# Designing a minibinder against the thioesterase YigI

This site on YigI, a medium/long-chain acyl-CoA thioesterase from Pseudomonadota, posed a mixed chemical problem. Hydrophobic side chains and exposed backbone lay among charged groups, so a binder had to cover nonpolar surface without stranding polar atoms.

Target sequence: MSGTEFSAEDGRAAVEAIISRSPYLSWLGLSVSDLQLGRIAAKARWREEWVANPVIGQTQGGILASLVDFAANFALFGNMGRPVLTIDLRVDYHRVAVKGDLIAEGSLVKLGRQVSVCEGRILDEEGRLIASGRGTFLTAPAEKSK

Starting 76-residue binder: MREELMKMFGLSDEEFDEYYDYALEEYKEYLDKQYKEYGDDDDFDAEEYMSYLSDEDIYYYMEFQYYSMKPEFFNR

Predicted complex (target, then binder):
Amino acid sequence: MSGTEFSAEDGRAAVEAIISRSPYLSWLGLSVSDLQLGRIAAKARWREEWVANPVIGQTQGGILASLVDFAANFALFGNMGRPVLTIDLRVDYHRVAVKGDLIAEGSLVKLGRQVSVCEGRILDEEGRLIASGRGTFLTAPAEKSK
Amino acid sequence: MREELMKMFGLSDEEFDEYYDYALEEYKEYLDKQYKEYGDDDDFDAEEYMSYLSDEDIYYYMEFQYYSMKPEFFNR
């Protein structure tokens, strides 16, 4: 057996290990809900430090962009078996996010040899679309180290 | 990261090197399958692609494989 049989329940642990090593991803409050080939779903636990406007509890746009980046980037994690670098990311903001956990969902659009395309979206707990985006990701290996 | 993974896997240095070699072949086959199935391109060269990967890339795959595929290496 070639060891190519992917298990969604077990695959989440690999992403959780990466999150736990990353001070920033851990700080964002991320946990993985589901990992499939070409898809990821995650939760981000609300924290006061996300807030830009404390009067209404408005989440800062950079937090939303970071969540879109995570979801889009890790949408291809099962396919690649390793983390990859983001080349670019575009984020559209659709709705103000107030206090509450956020759901981040990512989908693979195209798996390329050098560059891959993925998209992500952020939903609130009621399923309303908060932000969405698309990025390109470096799936080519880095130049060989000498 | 090597030392962290050695502790996680419960492997000596020699056993870790053996797992590394095992994982390298499995990763090549895995990537070949992924690009053929999801990449819309039948001419992906897994051998060439693998020649440019760093040890760190392989370490991440070893961890991914350990958690998500239950590799036969650990059933011996």

All structures and binding effects described here were predicted by computation, not measured in a laboratory.

The binder's helix 2 ran along target G78–M80 and L111–R113, helix 3 met target T139 and P141, and helix 4 stretched from target R82 to the helix bearing D10 and R21. Each design was built on and compared with the reference, the most favorable sequence up to that point. Residues belong to the binder unless marked as the target's.

## 1. Q34→L, Y49→I and K70→N

This design was predicted to be strongly deleterious. In helix 2, L34 reached target L111 but gave up glutamine's hydrogen bond to target N79. In helix 3, I49 lacked the hydroxyl to maintain hydrogen bonds with target R82 and the T139 backbone. Loop residue N70 lost the salt bridge to target D10. Any of these polar losses could have contributed.

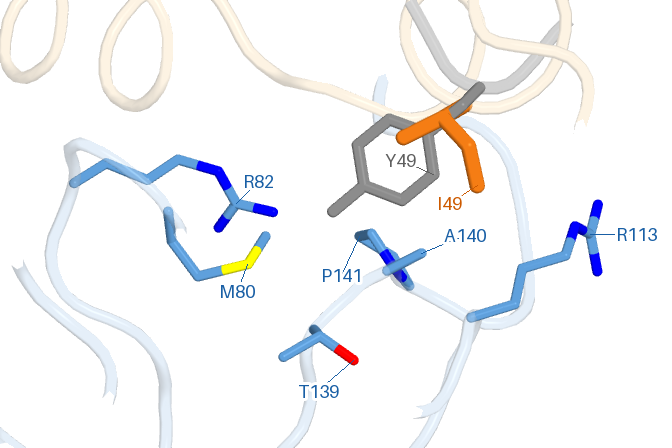
Y49→I near target R82, R113, T139 and A140, with the old side chain gray, the new one orange and target residues blue. Here and below, any dashes link polar atoms that lie close in one sampled model; only those that persist from model to model count as bonds in the text.

## 2. L31→S, D43→E and F64→N

The predicted effect was strongly negative. F64, in helix 4, had covered target F6, A14, F77, G78 and G81, whereas N64 retained only F77. S31 in helix 2 let go of target M80, and loop residue E43 lost the backbone hydrogen bond to target R113. Replacing hydrophobic side chains with small polar ones plausibly left nonpolar surface uncovered.

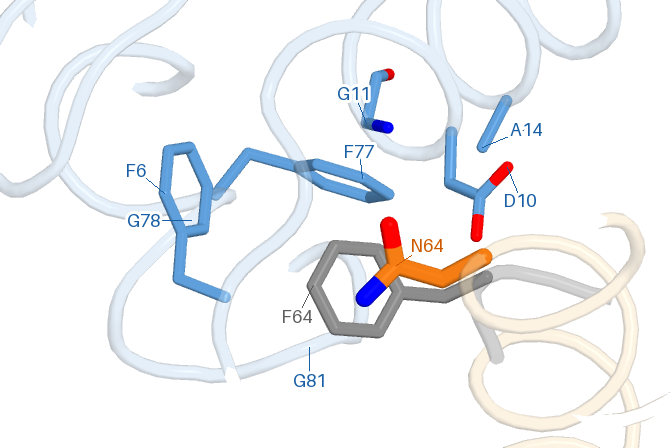
F64→N with target F6, A14, F77, G78 and G81.

## 3. Y52→W, Y60→F and F64→E

Together, these changes were predicted to be highly deleterious. W52 in helix 3 still lay against target P141, but F60 in helix 4 left target I18 and only grazed R82 and P83. E64 formed a salt bridge with target R21, while E4 lost its own and the binder shifted. The new ion pair apparently could not make up for the lost ring contacts.

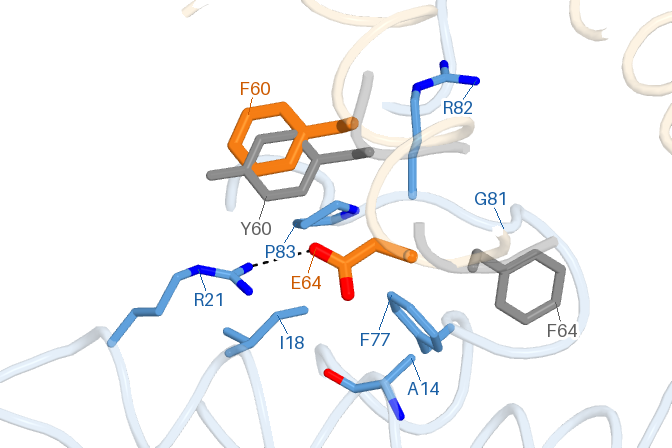
F64→E and Y60→F with target I18, R21, F77, R82 and P83.

## 4. G39→A

This change was predicted to be beneficial, and the design became the reference. Glycine in helix 2 had only brushed target L111, whereas alanine's methyl group rested against it. Y49 also gained target A140 and L53 gained target R82, although Y27 lost its hydrogen bond to that arginine. The added nonpolar contact, or alanine's greater preference for helices, may explain the gain.

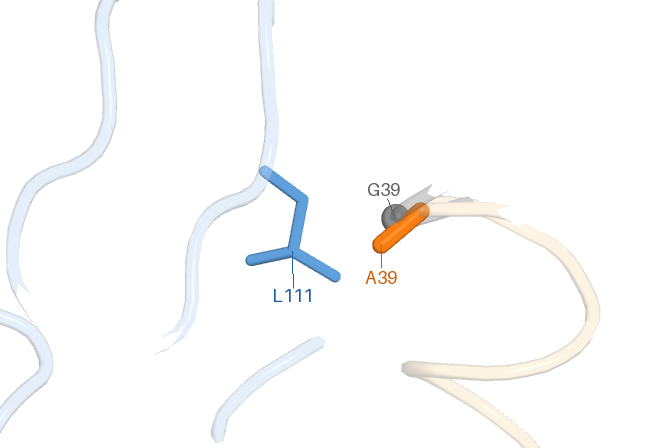
G39→A beside target L111.

## 5. Y61→F

The predicted effect was neutral, so A39 remained the only change carried forward. In helix 4, F61 preserved both the contact with target G81 and the backbone hydrogen bond to it. The tyrosine hydroxyl appeared dispensable.

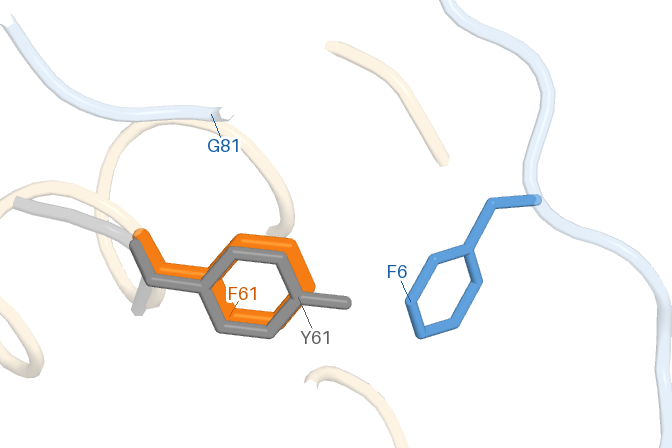
Y61→F with target F6 and G81.

## 6. E4→Q, K33→N and Y35→F

The combination was predicted to be neutral and was not retained. Q4 in helix 1 still touched target R21, without the salt bridge. In helix 2, N33 gave up a marginal contact with target E5. F35 lost the hydrogen bond to the target G112 backbone but kept target M80 and L111–R113 and added T139. Either the lost bonds mattered little or the changes offset one another.

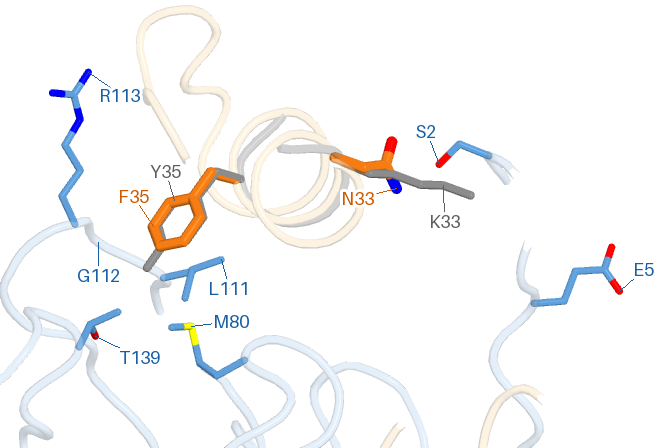
Y35→F and K33→N with target E5, M80, L111, G112 and R113.

## 7. E48→K

This charge reversal made essentially no predicted difference, and the reference stood. Neither side chain at this helix 3 position engaged the target consistently, which probably explains the tolerance, although some contacts lapsed elsewhere.

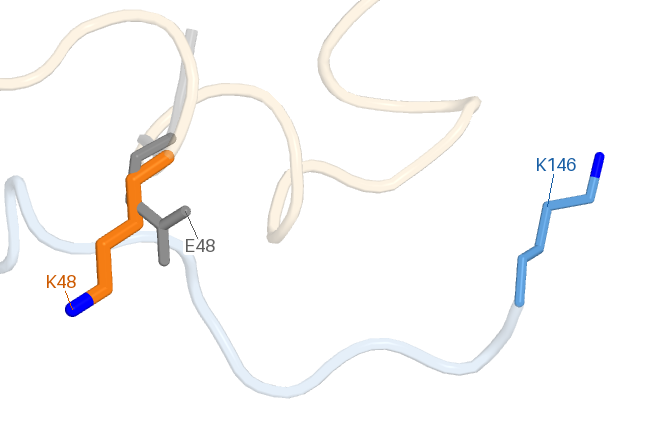
E48→K with target K146.

## 8. Y49→I, F64→L and S68→N

The predicted effect was severely negative. The binder could not be placed reliably, so its new contacts were unknown. The changes removed the hydrogen-bonding ring at 49 and the broadly contacting ring at 64, and altered a helix 4 residue beside target F6 and S7. Their separate costs could not be resolved.

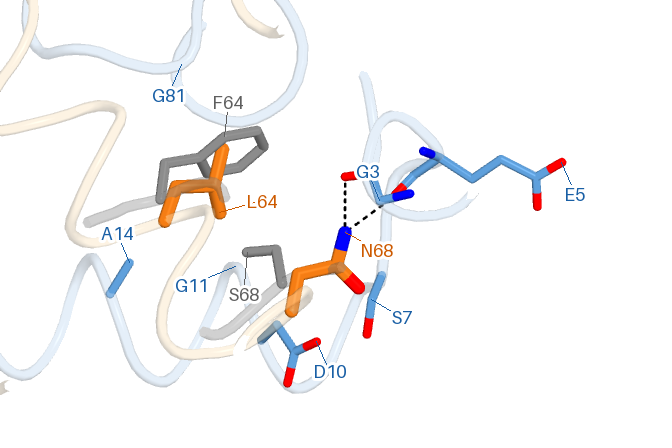
F64→L and S68→N with target S7, D10, A14 and G81.

## 9. L5→M, K33→L and F44→R

This set was predicted to be deleterious. M5 in helix 1 stayed marginal to target R21, and L33 picked up target T4. Loop residue F44 had lain against target R113, but R44 only skimmed R113 and Q114. Swapping a ring for a like charge beside that arginine was a plausible liability. A39 also lost target L111, and E4 lost its salt bridge.

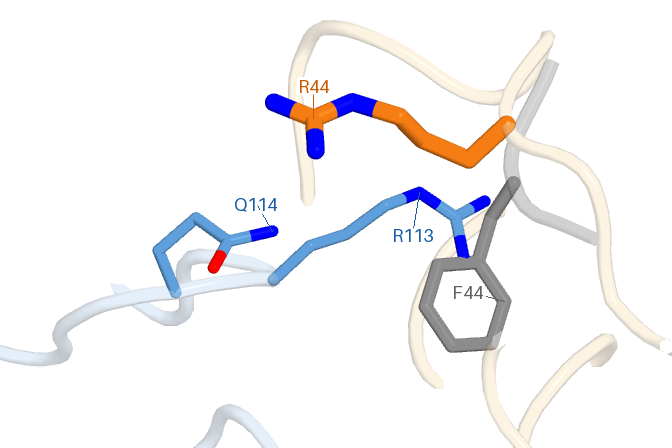
F44→R near target R113 and Q114.

## 10. E26→R, Y27→F and Y60→K

A large negative effect was predicted. In helix 2, R26 gained target T4, but F27 lacked the hydroxyl to bond with the target M80 backbone. K60 lost tyrosine's close fit against target I18, R82 and P83 and brought a positive charge near R82. Both tyrosine replacements may have contributed.

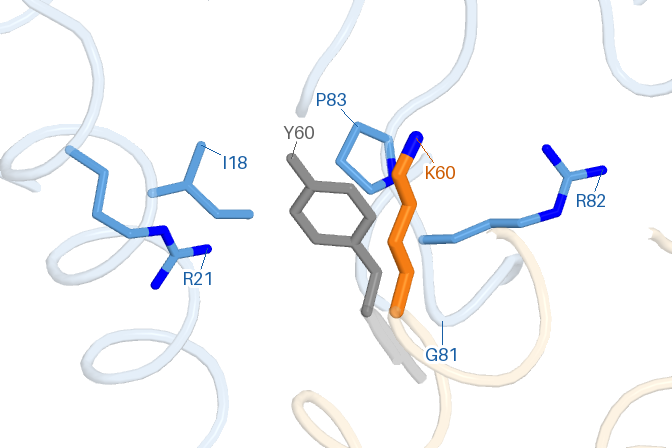
Y60→K with target I18, R21, R82 and P83.

## 11. Y35→F, A39→G and S68→L

This design was predicted to be beneficial and replaced the reference. S68 had touched target F6 and made a backbone hydrogen bond with target S7. L68 lost that bond but spread across target F6, D10 and A14. F35 kept its nonpolar contacts without the bond to target G112, and the restored G39 traded contact with target L111 for a backbone hydrogen bond to target K110.

Because Y35→F had appeared in a neutral design and A39→G undid an earlier gain, leucine's wider coverage was the likeliest source of improvement, although it was not isolated.

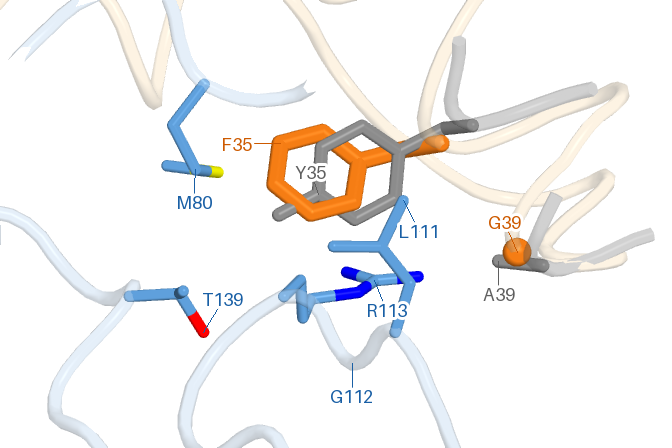
Y35→F and A39→G with target M80, L111, G112 and R113.

## 12. Y38→G, F44→G and Y60→K

The prediction was strongly negative, leaving design 11 as the reference. Y38 in helix 2 had covered target L37, L108 and L111, but G38 hardly reached even L111. G44 largely withdrew from target R113, and K60 retained only target P83. Removing these rings probably cost buried surface, and the glycines may have loosened the binder.

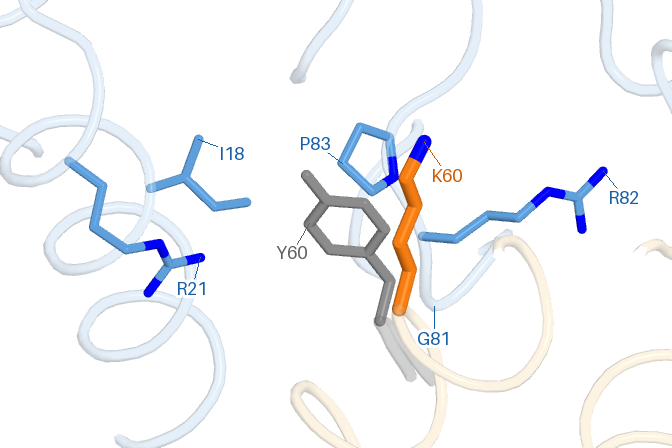
Y60→K with target I18, R82 and P83.

## 13. E63→K

This single change was predicted to be strongly deleterious. E63 in helix 4 had formed a salt bridge with target R21, whereas K63 found no lasting partner. D57 also lost its salt bridge to target R82, and Y60 left target I18. Lost attraction, added repulsion or both could have been responsible.

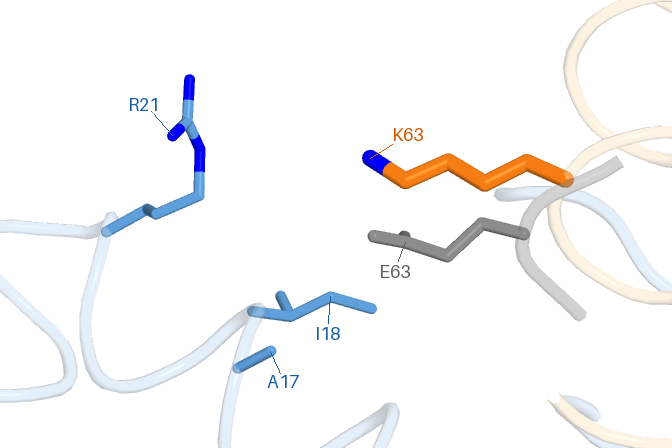
E63→K with target A17, I18 and R21.

## 14. E63→S

Serine, too, had a strongly negative predicted effect. It likewise lost the salt bridge to target R21, but without adding a positive charge. Repulsion was therefore not needed to explain the penalty, and the glutamate's ion pair itself seemed important.

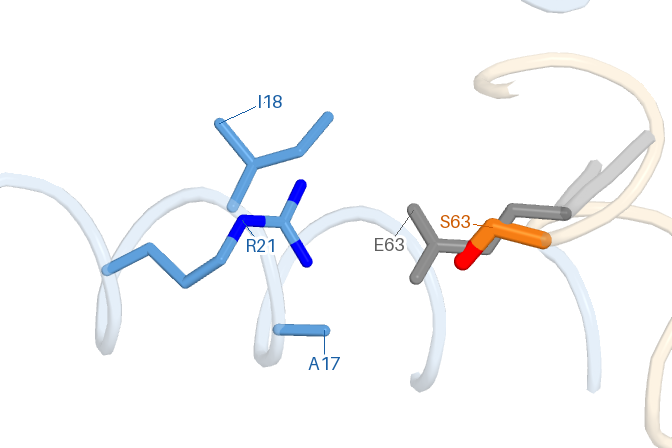
E63→S with target A17, I18 and R21.

## 15. Y61→R

The change was predicted to be highly deleterious. R61 kept only a glancing contact with target G81, and K70 lost its salt bridge to target D10. Since phenylalanine had been tolerated, the position seemed to favor a flat ring against the glycine over a flexible, charged chain.

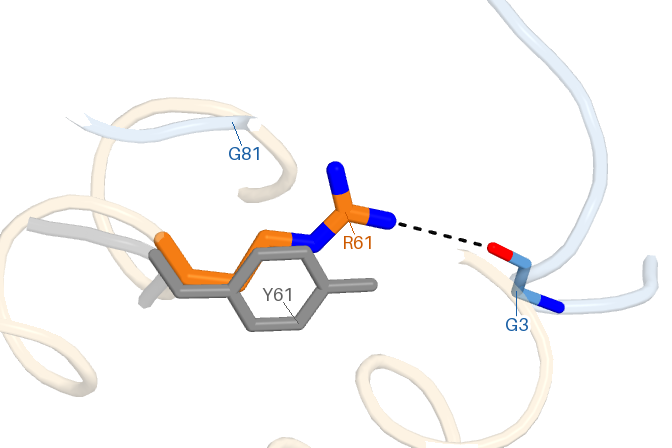
Y61→R with target G3 and G81.

## 16. L68→I

The predicted effect was neutral, and leucine was kept. I68 met the same target residues, F6, D10 and A14, suggesting that a hydrophobic side chain of this size mattered more than its branching.

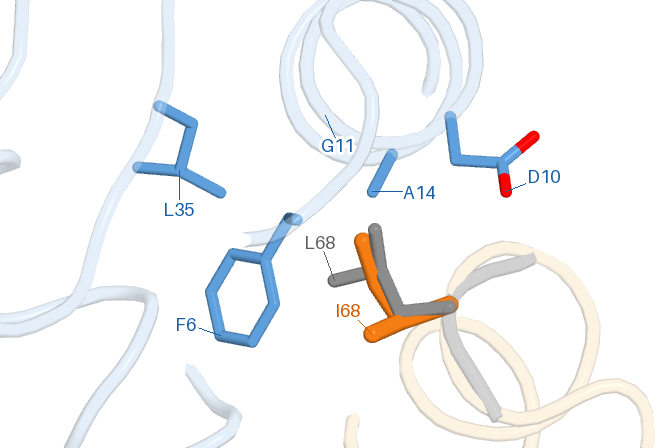
L68→I with target F6, D10 and A14.

## What the predictions favored at this site

Design 11 was the best overall, with a confidently modelled interface and a large predicted improvement over the start. It differed only by Y35→F and S68→L.

Final sequence: MREELMKMFGLSDEEFDEYYDYALEEYKEYLDKQFKEYGDDDDFDAEEYMSYLSDEDIYYYMEFQYYLMKPEFFNR

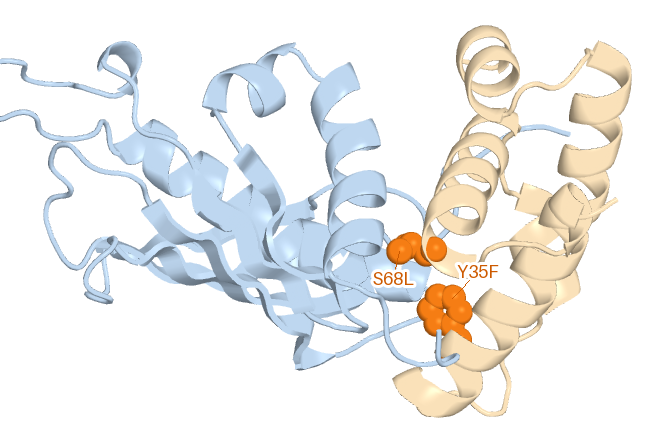
The final complex, with the target pale blue, the binder pale orange and side chains that differ from the start as orange spheres.

The clearest preferences lay in helix 4. The predictions favored glutamate at 63 opposite target R21, tyrosine or phenylalanine at 61 against target G81, and leucine or isoleucine at 68 over target F6, D10 and A14. In helix 2, alanine at 39 helped on its own, although the best design had glycine, and position 35 accepted either tyrosine or phenylalanine.

Evidence from combined changes was less specific. It favored keeping F64 on target F77, G78 and G81, Y60 on target I18, R82 and P83, L31 on target M80, Y38 on the target leucines and F44 on target R113. It also supported the hydrogen-bonding tyrosines Y27 and Y49.

The predictions argued against removing the acid at 63, replacing interface rings with small or charged residues, and placing positive charges beside the target's arginines.